The target is a DUF2087 domain-containing protein from Bacillales.

Target sequence: MTFIISDKEREQTLKNLFRKGPDGPLDVFPSKEKRKFIVAEHLANRFEIGKAYSEREVNEILKRAYPDYATIRRFFIDYGLMERSYDGRTYMKTERK

Starting minibinder sequence: SMSKKEVDKYVKEVREKVDKFIENLDNLTEETYKEIVDGITEVVDELVDAGPDPKIFNPILDFLVKAQKLVLEGKIKEAKKTLKKLKKFAKKQ

The two are predicted to dock like this:
Amino acid sequence: MTFIISDKEREQTLKNLFRKGPDGPLDVFPSKEKRKFIVAEHLANRFEIGKAYSEREVNEILKRAYPDYATIRRFFIDYGLMERSYDGRTYMKTERK
Amino acid sequence: SMSKKEVDKYVKEVREKVDKFIENLDNLTEETYKEIVDGITEVVDELVDAGPDPKIFNPILDFLVKAQKLVLEGKIKEAKKTLKKLKKFAKKQ
Repeated sequence: MTFIISDKEREQTLKNLFRKGPDGPLDVFPSKEKRKFIVAEHLANRFEIGKAYSEREVNEILKRAYPDYATIRRFFIDYGLMERSYDGRTYMKTERK
Repeated sequence: SMSKKEVDKYVKEVREKVDKFIENLDNLTEETYKEIVDGITEVVDELVDAGPDPKIFNPILDFLVKAQKLVLEGKIKEAKKTLKKLKKFAKKQ
């Protein structure tokens, strides 16, 4: 299922849930599905395209944003924002789209 | 911006929910843990939807966010202390 998200909805959601700035911590992980995707998509932007990350490296980046980083990591996979390598040892940001 | 009546109603609702969160922290189980975490998320989501008055609601948001993160980190005594500070702030409004 793909969400239709306007720039205004994205901007408002991020402003409200990253109240210390877009590069700062997430206040809460939202309950509404569209907002979950907006937040996860934004947090995925903290990762570089073309770079392979270990699970520990992913966790350290996400831990700065939110204490329950394992849940966010799972959403990255579920939403297709990151992919695990064939051997399951590395994560890579999904190419644009 | 919200009217005084709307502000007073919301502040009262937050205080009532915070009382329940503190009670649940005093009787922590898997169920009450989930009730606290989910309940704080619900209050924050409602504040986000309401377009809050920054002078009143930003401090309430800050307390709730801090308390939830402390619960998620297993720092239960600190979470309870933070919720008690929220109650004290809310009474002054």

All structures and binding outcomes described here are computed predictions, and none has been measured.

## Round 1: position 49

Once p.Asp49Trp is made in helix 2, the binder is predicted to grip the target far more tightly than the starting design does. Aspartate forms salt bridges with target Lys32 and Arg35, whereas tryptophan lies against target Gln12, Thr13, Asn16 and Arg35. Covering this helical surface with a broad ring apparently outweighs the lost charge pairs. The mutation is carried forward.

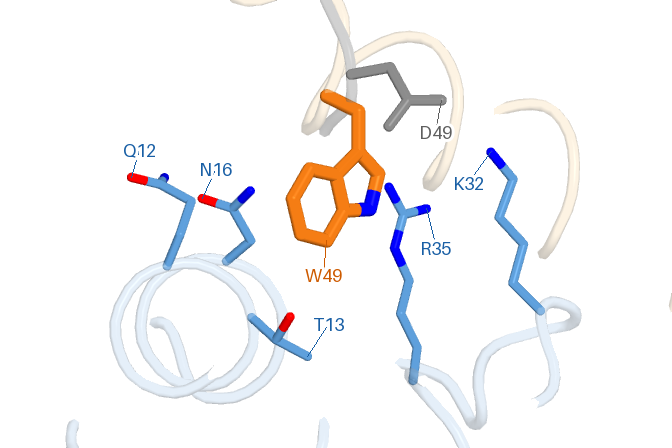
Binder mutation p.Asp49Trp, with the old side chain in gray, the new one in orange, and target Gln12, Thr13, Asn16, Lys32 and Arg35 in blue. Throughout, dashed lines are the polar contacts of just the one model drawn; only those that persist from model to model count as bonds in the text.

## Round 2: position 48

Against the target, p.Val48Leu in helix 2 makes for a better predicted binder. Both side chains rest on target Asn16, so the contacts do not explain the gain. Leucine may suit the helix better because, unlike valine, it does not branch at the beta carbon. The running best now carries Leu48 and Trp49.

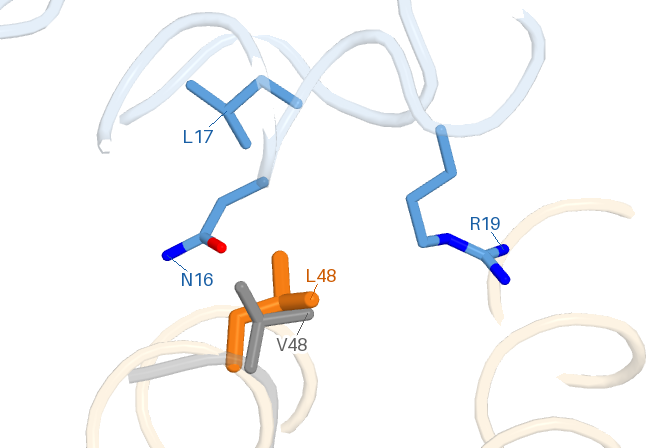
Binder mutation p.Val48Leu with target Asn16, Leu17 and Arg19.

## Round 3: position 62

In binder helix 3, p.Asp62Gln is expected to lower affinity sharply. Aspartate forms a salt bridge with Arg19 in a target loop, which neutral glutamine only grazes. Loss of the charge pair is the likely cause, and new packing of binder Thr41 on target Val28 and binder Lys69 on target Tyr66 does not compensate. Asp62 is retained.

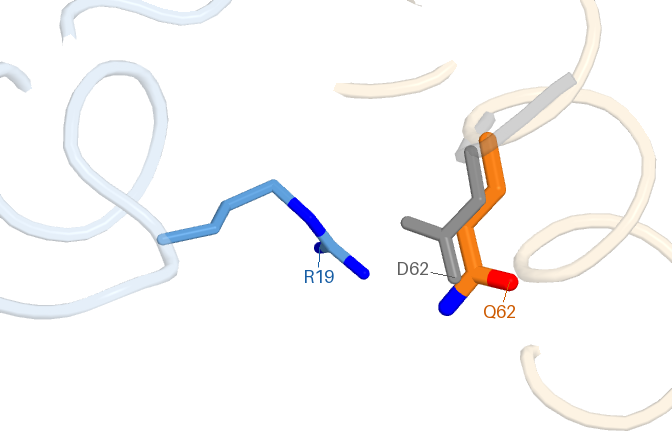
Binder mutation p.Asp62Gln with target Arg19.

## Round 4: position 48

When p.Leu48Glu is introduced into the running best, modelled binding is essentially unchanged. Glutamate still lies against target Asn16, adds a backbone hydrogen bond to it and forms a salt bridge with target Arg19. Elsewhere, binder Gln68 gains a hydrogen bond to target Tyr66. Such gains may be offset at target Asp27, which faces the new negative charge and loses its packing with binder Lys69. Leu48 stays.

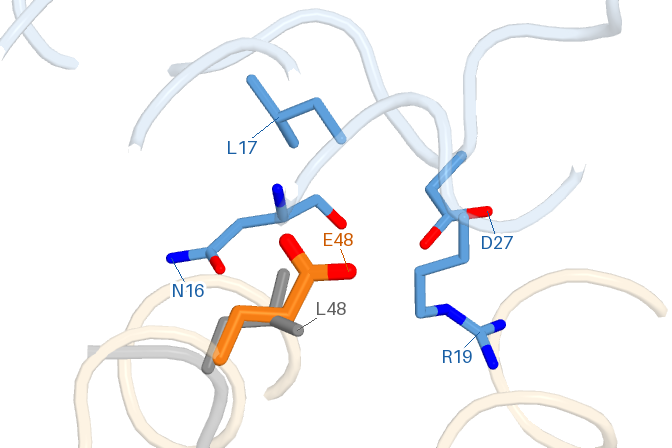
Binder mutation p.Leu48Glu with target Asn16, Leu17, Arg19 and Asp27.

## Round 5: position 72

The p.Leu72Met variant is predicted to be a weaker binder than the running best. Either helix 3 side chain contacts target Tyr66 and Pro67, but binder Glu73 now loses its contact with that proline. Flexible methionine may fit this loop less snugly. Leu72 is kept.

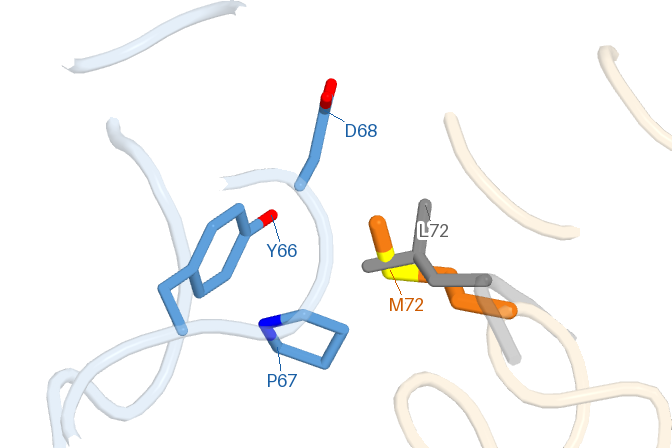
Binder mutation p.Leu72Met with target Tyr66, Pro67 and Asp68.

## Round 6: position 68

According to the prediction, p.Gln68Val in helix 3 makes the binder much worse at holding the target. Glutamine brushes target Asp27, Val28 and Tyr66, while valine brushes only Val28. Such faint contacts hardly explain so large a drop, though valine is less suited to a helix and cannot offer the hydrogen bond seen in round 4. Gln68 remains.

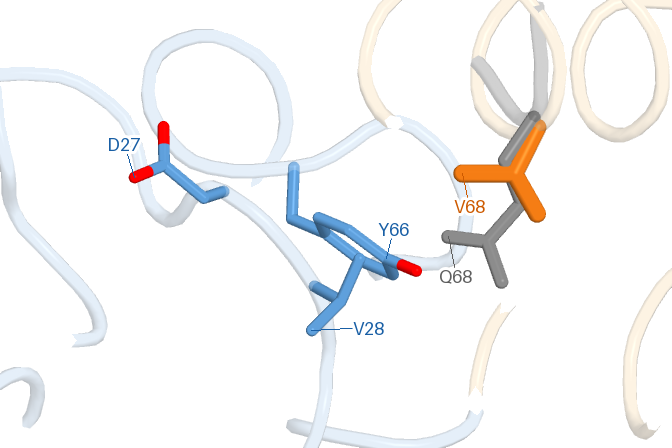
Binder mutation p.Gln68Val with target Asp27, Val28 and Tyr66.

## Round 7: position 48

Once p.Leu48Ile is made, the binder is expected to grip the target far more loosely than the running best does. Both isomers touch target Asn16, so the contacts offer no explanation. Isoleucine shares valine's beta branch, which suggests that bulk next to the backbone is unfavorable at this helical site. Leu48 is retained.

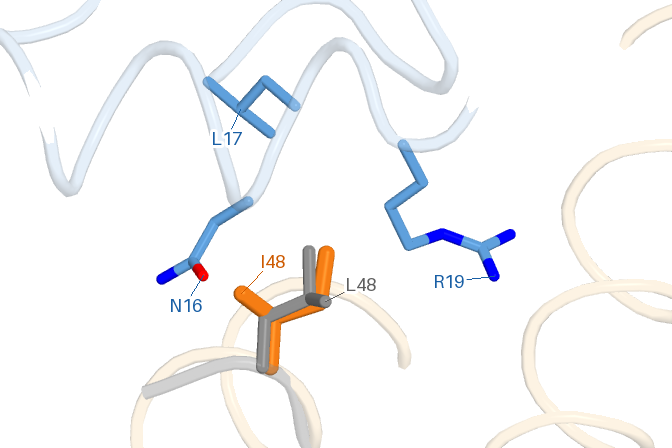
Binder mutation p.Leu48Ile with target Asn16, Leu17 and Arg19.

## Round 8: position 61

Against the target, p.Leu61Gly makes for a far worse binder in the model. Both residues have only marginal contact with target Arg19, so the cause may lie within the binder, where glycine could loosen helix 3 and remove supporting hydrophobic bulk. Leu61 stays.

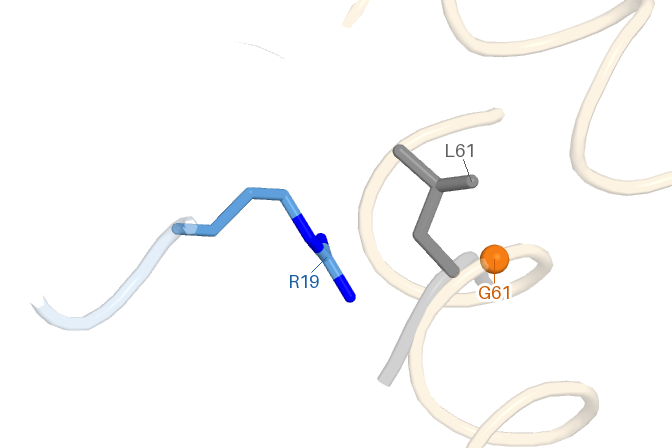
Binder mutation p.Leu61Gly with target Arg19.

## Round 9: position 69

In binder helix 3, p.Lys69Leu is expected to lower affinity greatly. Lysine donates a hydrogen bond to the backbone of target Leu26 and lies along target Asp27 and Pro67. Leucine contacts only target Tyr66 and Pro67, so the penalty probably reflects a lost polar link to the Leu26 loop. Lys69 is kept.

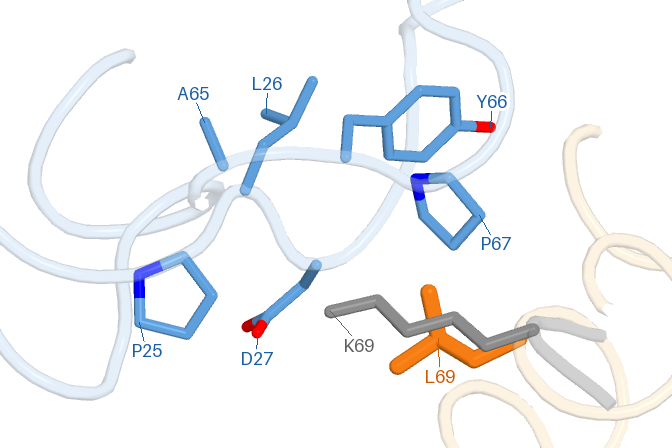
Binder mutation p.Lys69Leu with target Leu26, Asp27, Tyr66, Pro67 and their neighbors.

## Round 10: position 48

When p.Leu48Phe is introduced into the running best, predicted binding is weakened. The ring keeps the contact with target Asn16 and also reaches Leu17 and Arg19, but binder Trp49 loses its packing against target Thr13. The added bulk may disturb the adjacent tryptophan. Leu48 remains.

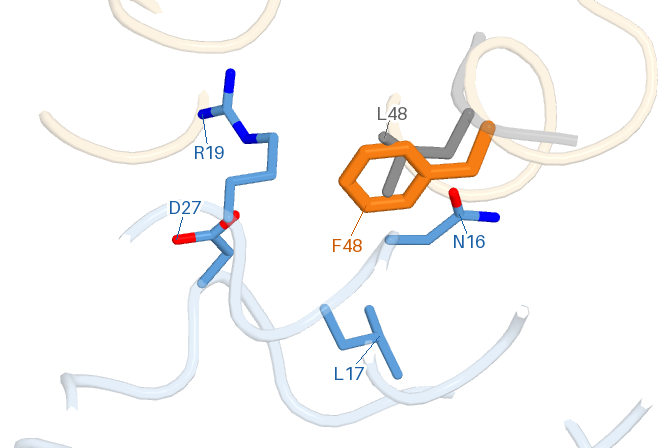
Binder mutation p.Leu48Phe with target Asn16, Leu17, Arg19 and Asp27.

## Round 11: position 48

The p.Leu48His variant is about equal to the running best in computed binding. Where leucine rests only on target Asn16, histidine contacts target Asn16, Leu17 and Asp27, with hydrogen bonds to Asn16 and Asp27. The cost of burying a polar ring, together with lost packing between binder Lys69 and target Asp27, may cancel these gains. Leu48 stays.

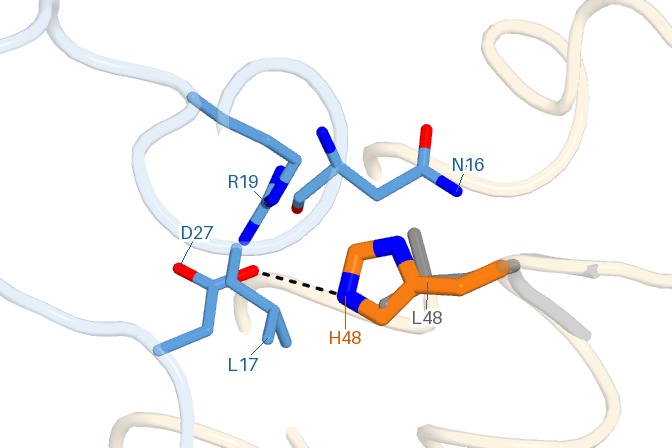
Binder mutation p.Leu48His with target Asn16, Leu17, Arg19 and Asp27.

## Round 12: position 45

According to the prediction, p.Asp45Glu in helix 2 makes the binder better at holding the target. Glutamate preserves aspartate's hydrogen bond to target Ser31, adds one to that residue's backbone, lies against target Pro30 and forms a salt bridge with target Arg35. The extra methylene probably supplies the reach. Binder Asn58 and Leu61 also gain contacts with target Arg19. Glu45 joins Leu48 and Trp49 in the running best.

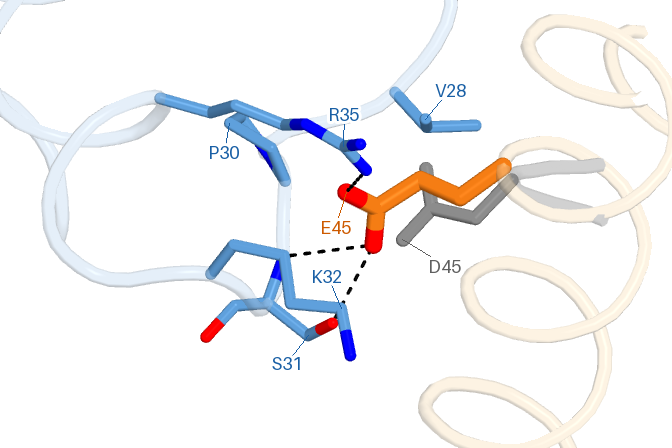
Binder mutation p.Asp45Glu with target Val28, Pro30, Ser31, Lys32 and Arg35.

## Round 13: position 54

Once p.Pro54Asn is made, the binder is predicted to grip the target about as tightly as the running best does. Proline, in a binder loop, only skims target Asn16, and asparagine makes no lasting contact. Target Arg19 exchanges its contacts with binder Asn58 and Leu61 for one with Leu48, at no evident cost. Pro54 is retained.

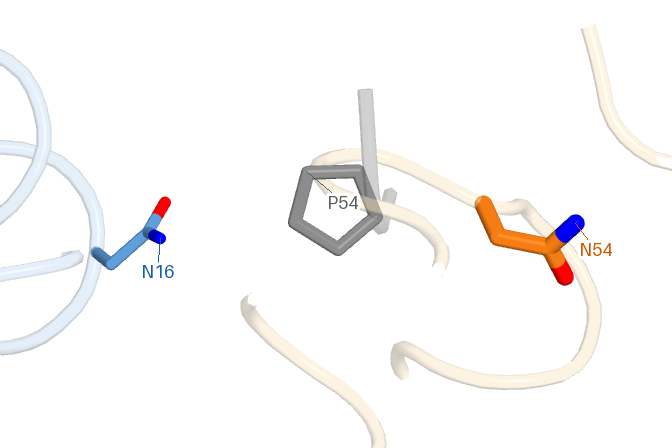
Binder mutation p.Pro54Asn with target Asn16.

## Round 14: position 54

Against the target, p.Pro54Thr makes for an essentially unchanged binder in the model. Threonine lacks even proline's glancing contact with target Asn16. Binder Asn58 loses its hydrogen bond to target Arg19, and binder Leu72 its contact with target Pro67, suggesting that neither interaction is essential. Pro54 stays.

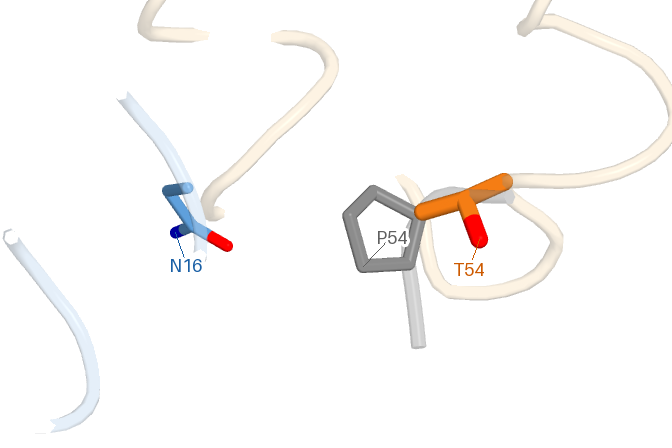
Binder mutation p.Pro54Thr with target Asn16.

## Round 15: position 45

In the binder, p.Glu45Tyr is expected to lower affinity steeply. Tyrosine keeps the contacts with target Pro30 and the Ser31 backbone, but gives up the other Ser31 hydrogen bond and the salt bridge with target Arg35. This polar site appears to favor a carboxylate over a bulky neutral ring. Glu45 is kept.

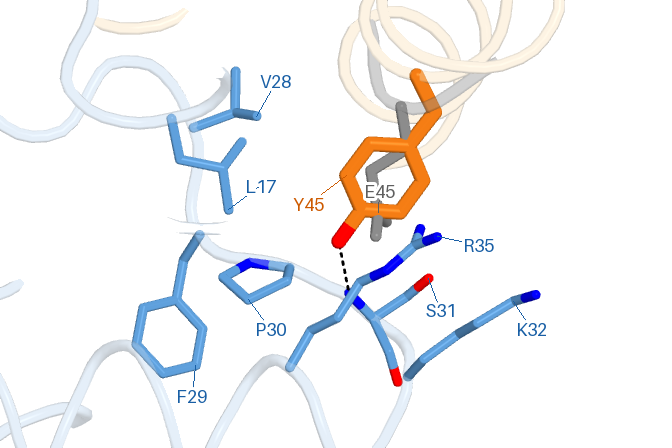
Binder mutation p.Glu45Tyr with target Pro30, Ser31, Arg35 and surrounding residues.

## Round 16: position 48

When p.Leu48Ala is introduced into the running best, predicted binding is left about the same. Alanine maintains both the packing and the backbone hydrogen bond that leucine now makes with target Asn16. A good fit to the helix may therefore matter more here than side-chain length. Leu48 remains.

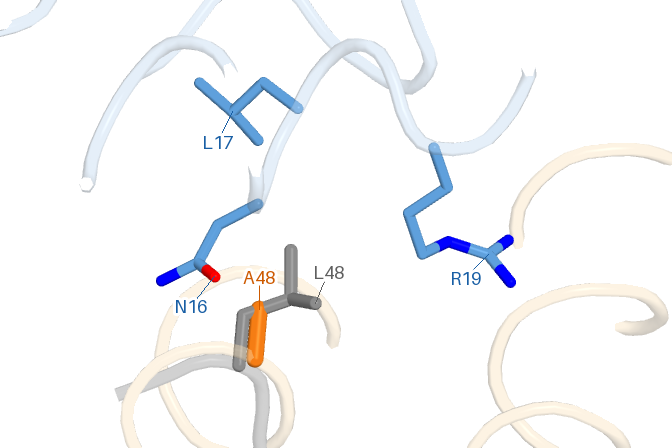
Binder mutation p.Leu48Ala with target Asn16, Leu17 and Arg19.

## Round 17: position 54

The p.Pro54Ser variant is essentially no different from the running best in modelled binding. Proline's faint contact with target Asn16 disappears, and binder Asn58 and Leu61 lose their contacts with target Arg19. This loop position seems to contribute little. Pro54 is retained.

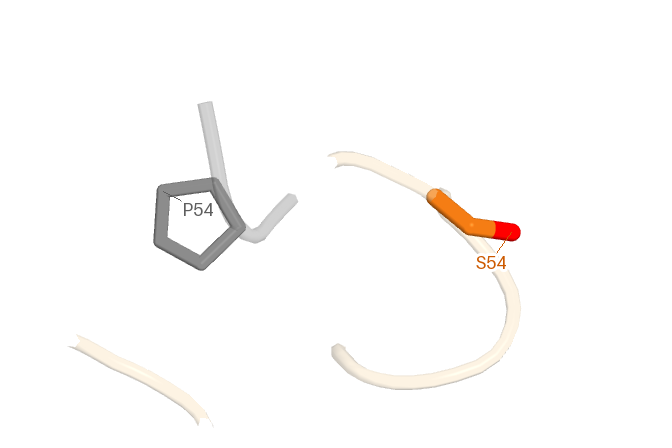
Binder mutation p.Pro54Ser, with the previous binder superimposed on the new pose and no target residue near enough to draw.

## Overall best design

The best design combines p.Asp45Glu, p.Val48Leu and p.Asp49Trp. It is predicted to bind far better than the starting design, and its interface is modelled with confidence.

Final minibinder sequence: SMSKKEVDKYVKEVREKVDKFIENLDNLTEETYKEIVDGITEVVEELLWAGPDPKIFNPILDFLVKAQKLVLEGKIKEAKKTLKKLKKFAKKQ

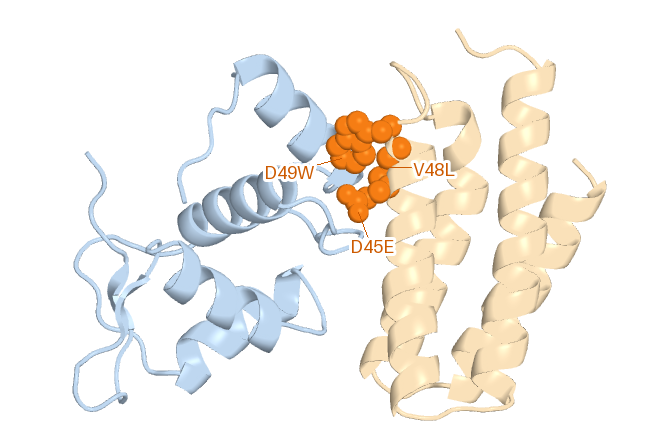
The final complex, with the target in pale blue, the binder in pale orange and the side chains that differ from the start as orange spheres.

On binder helix 2, the predictions favor a broad aromatic side chain at position 49, where tryptophan covers target Thr13, Asn16, Leu17 and Arg35 in the final model. Position 45 does best with glutamate, an acid long enough to reach both target Ser31 and Arg35. Position 48, facing target Asn16, accepts leucine, alanine, glutamate or histidine.

On binder helix 3, the predictions favor a negative charge at 62 for target Arg19, a long hydrogen-bond donor at 69 for the target Leu26 backbone, and glutamine at 68 beside target Tyr66. Leucine is preferred at 61, against target Arg19, and at 72, against target Tyr66 and Pro67. Binder loop position 54 tolerates small polar replacements.

The predictions argue against beta-branched residues at binder positions 48 and 68, phenylalanine at 48, tyrosine at 45, glycine at 61, methionine at 72, and loss of the charged side chains at 62 and 69.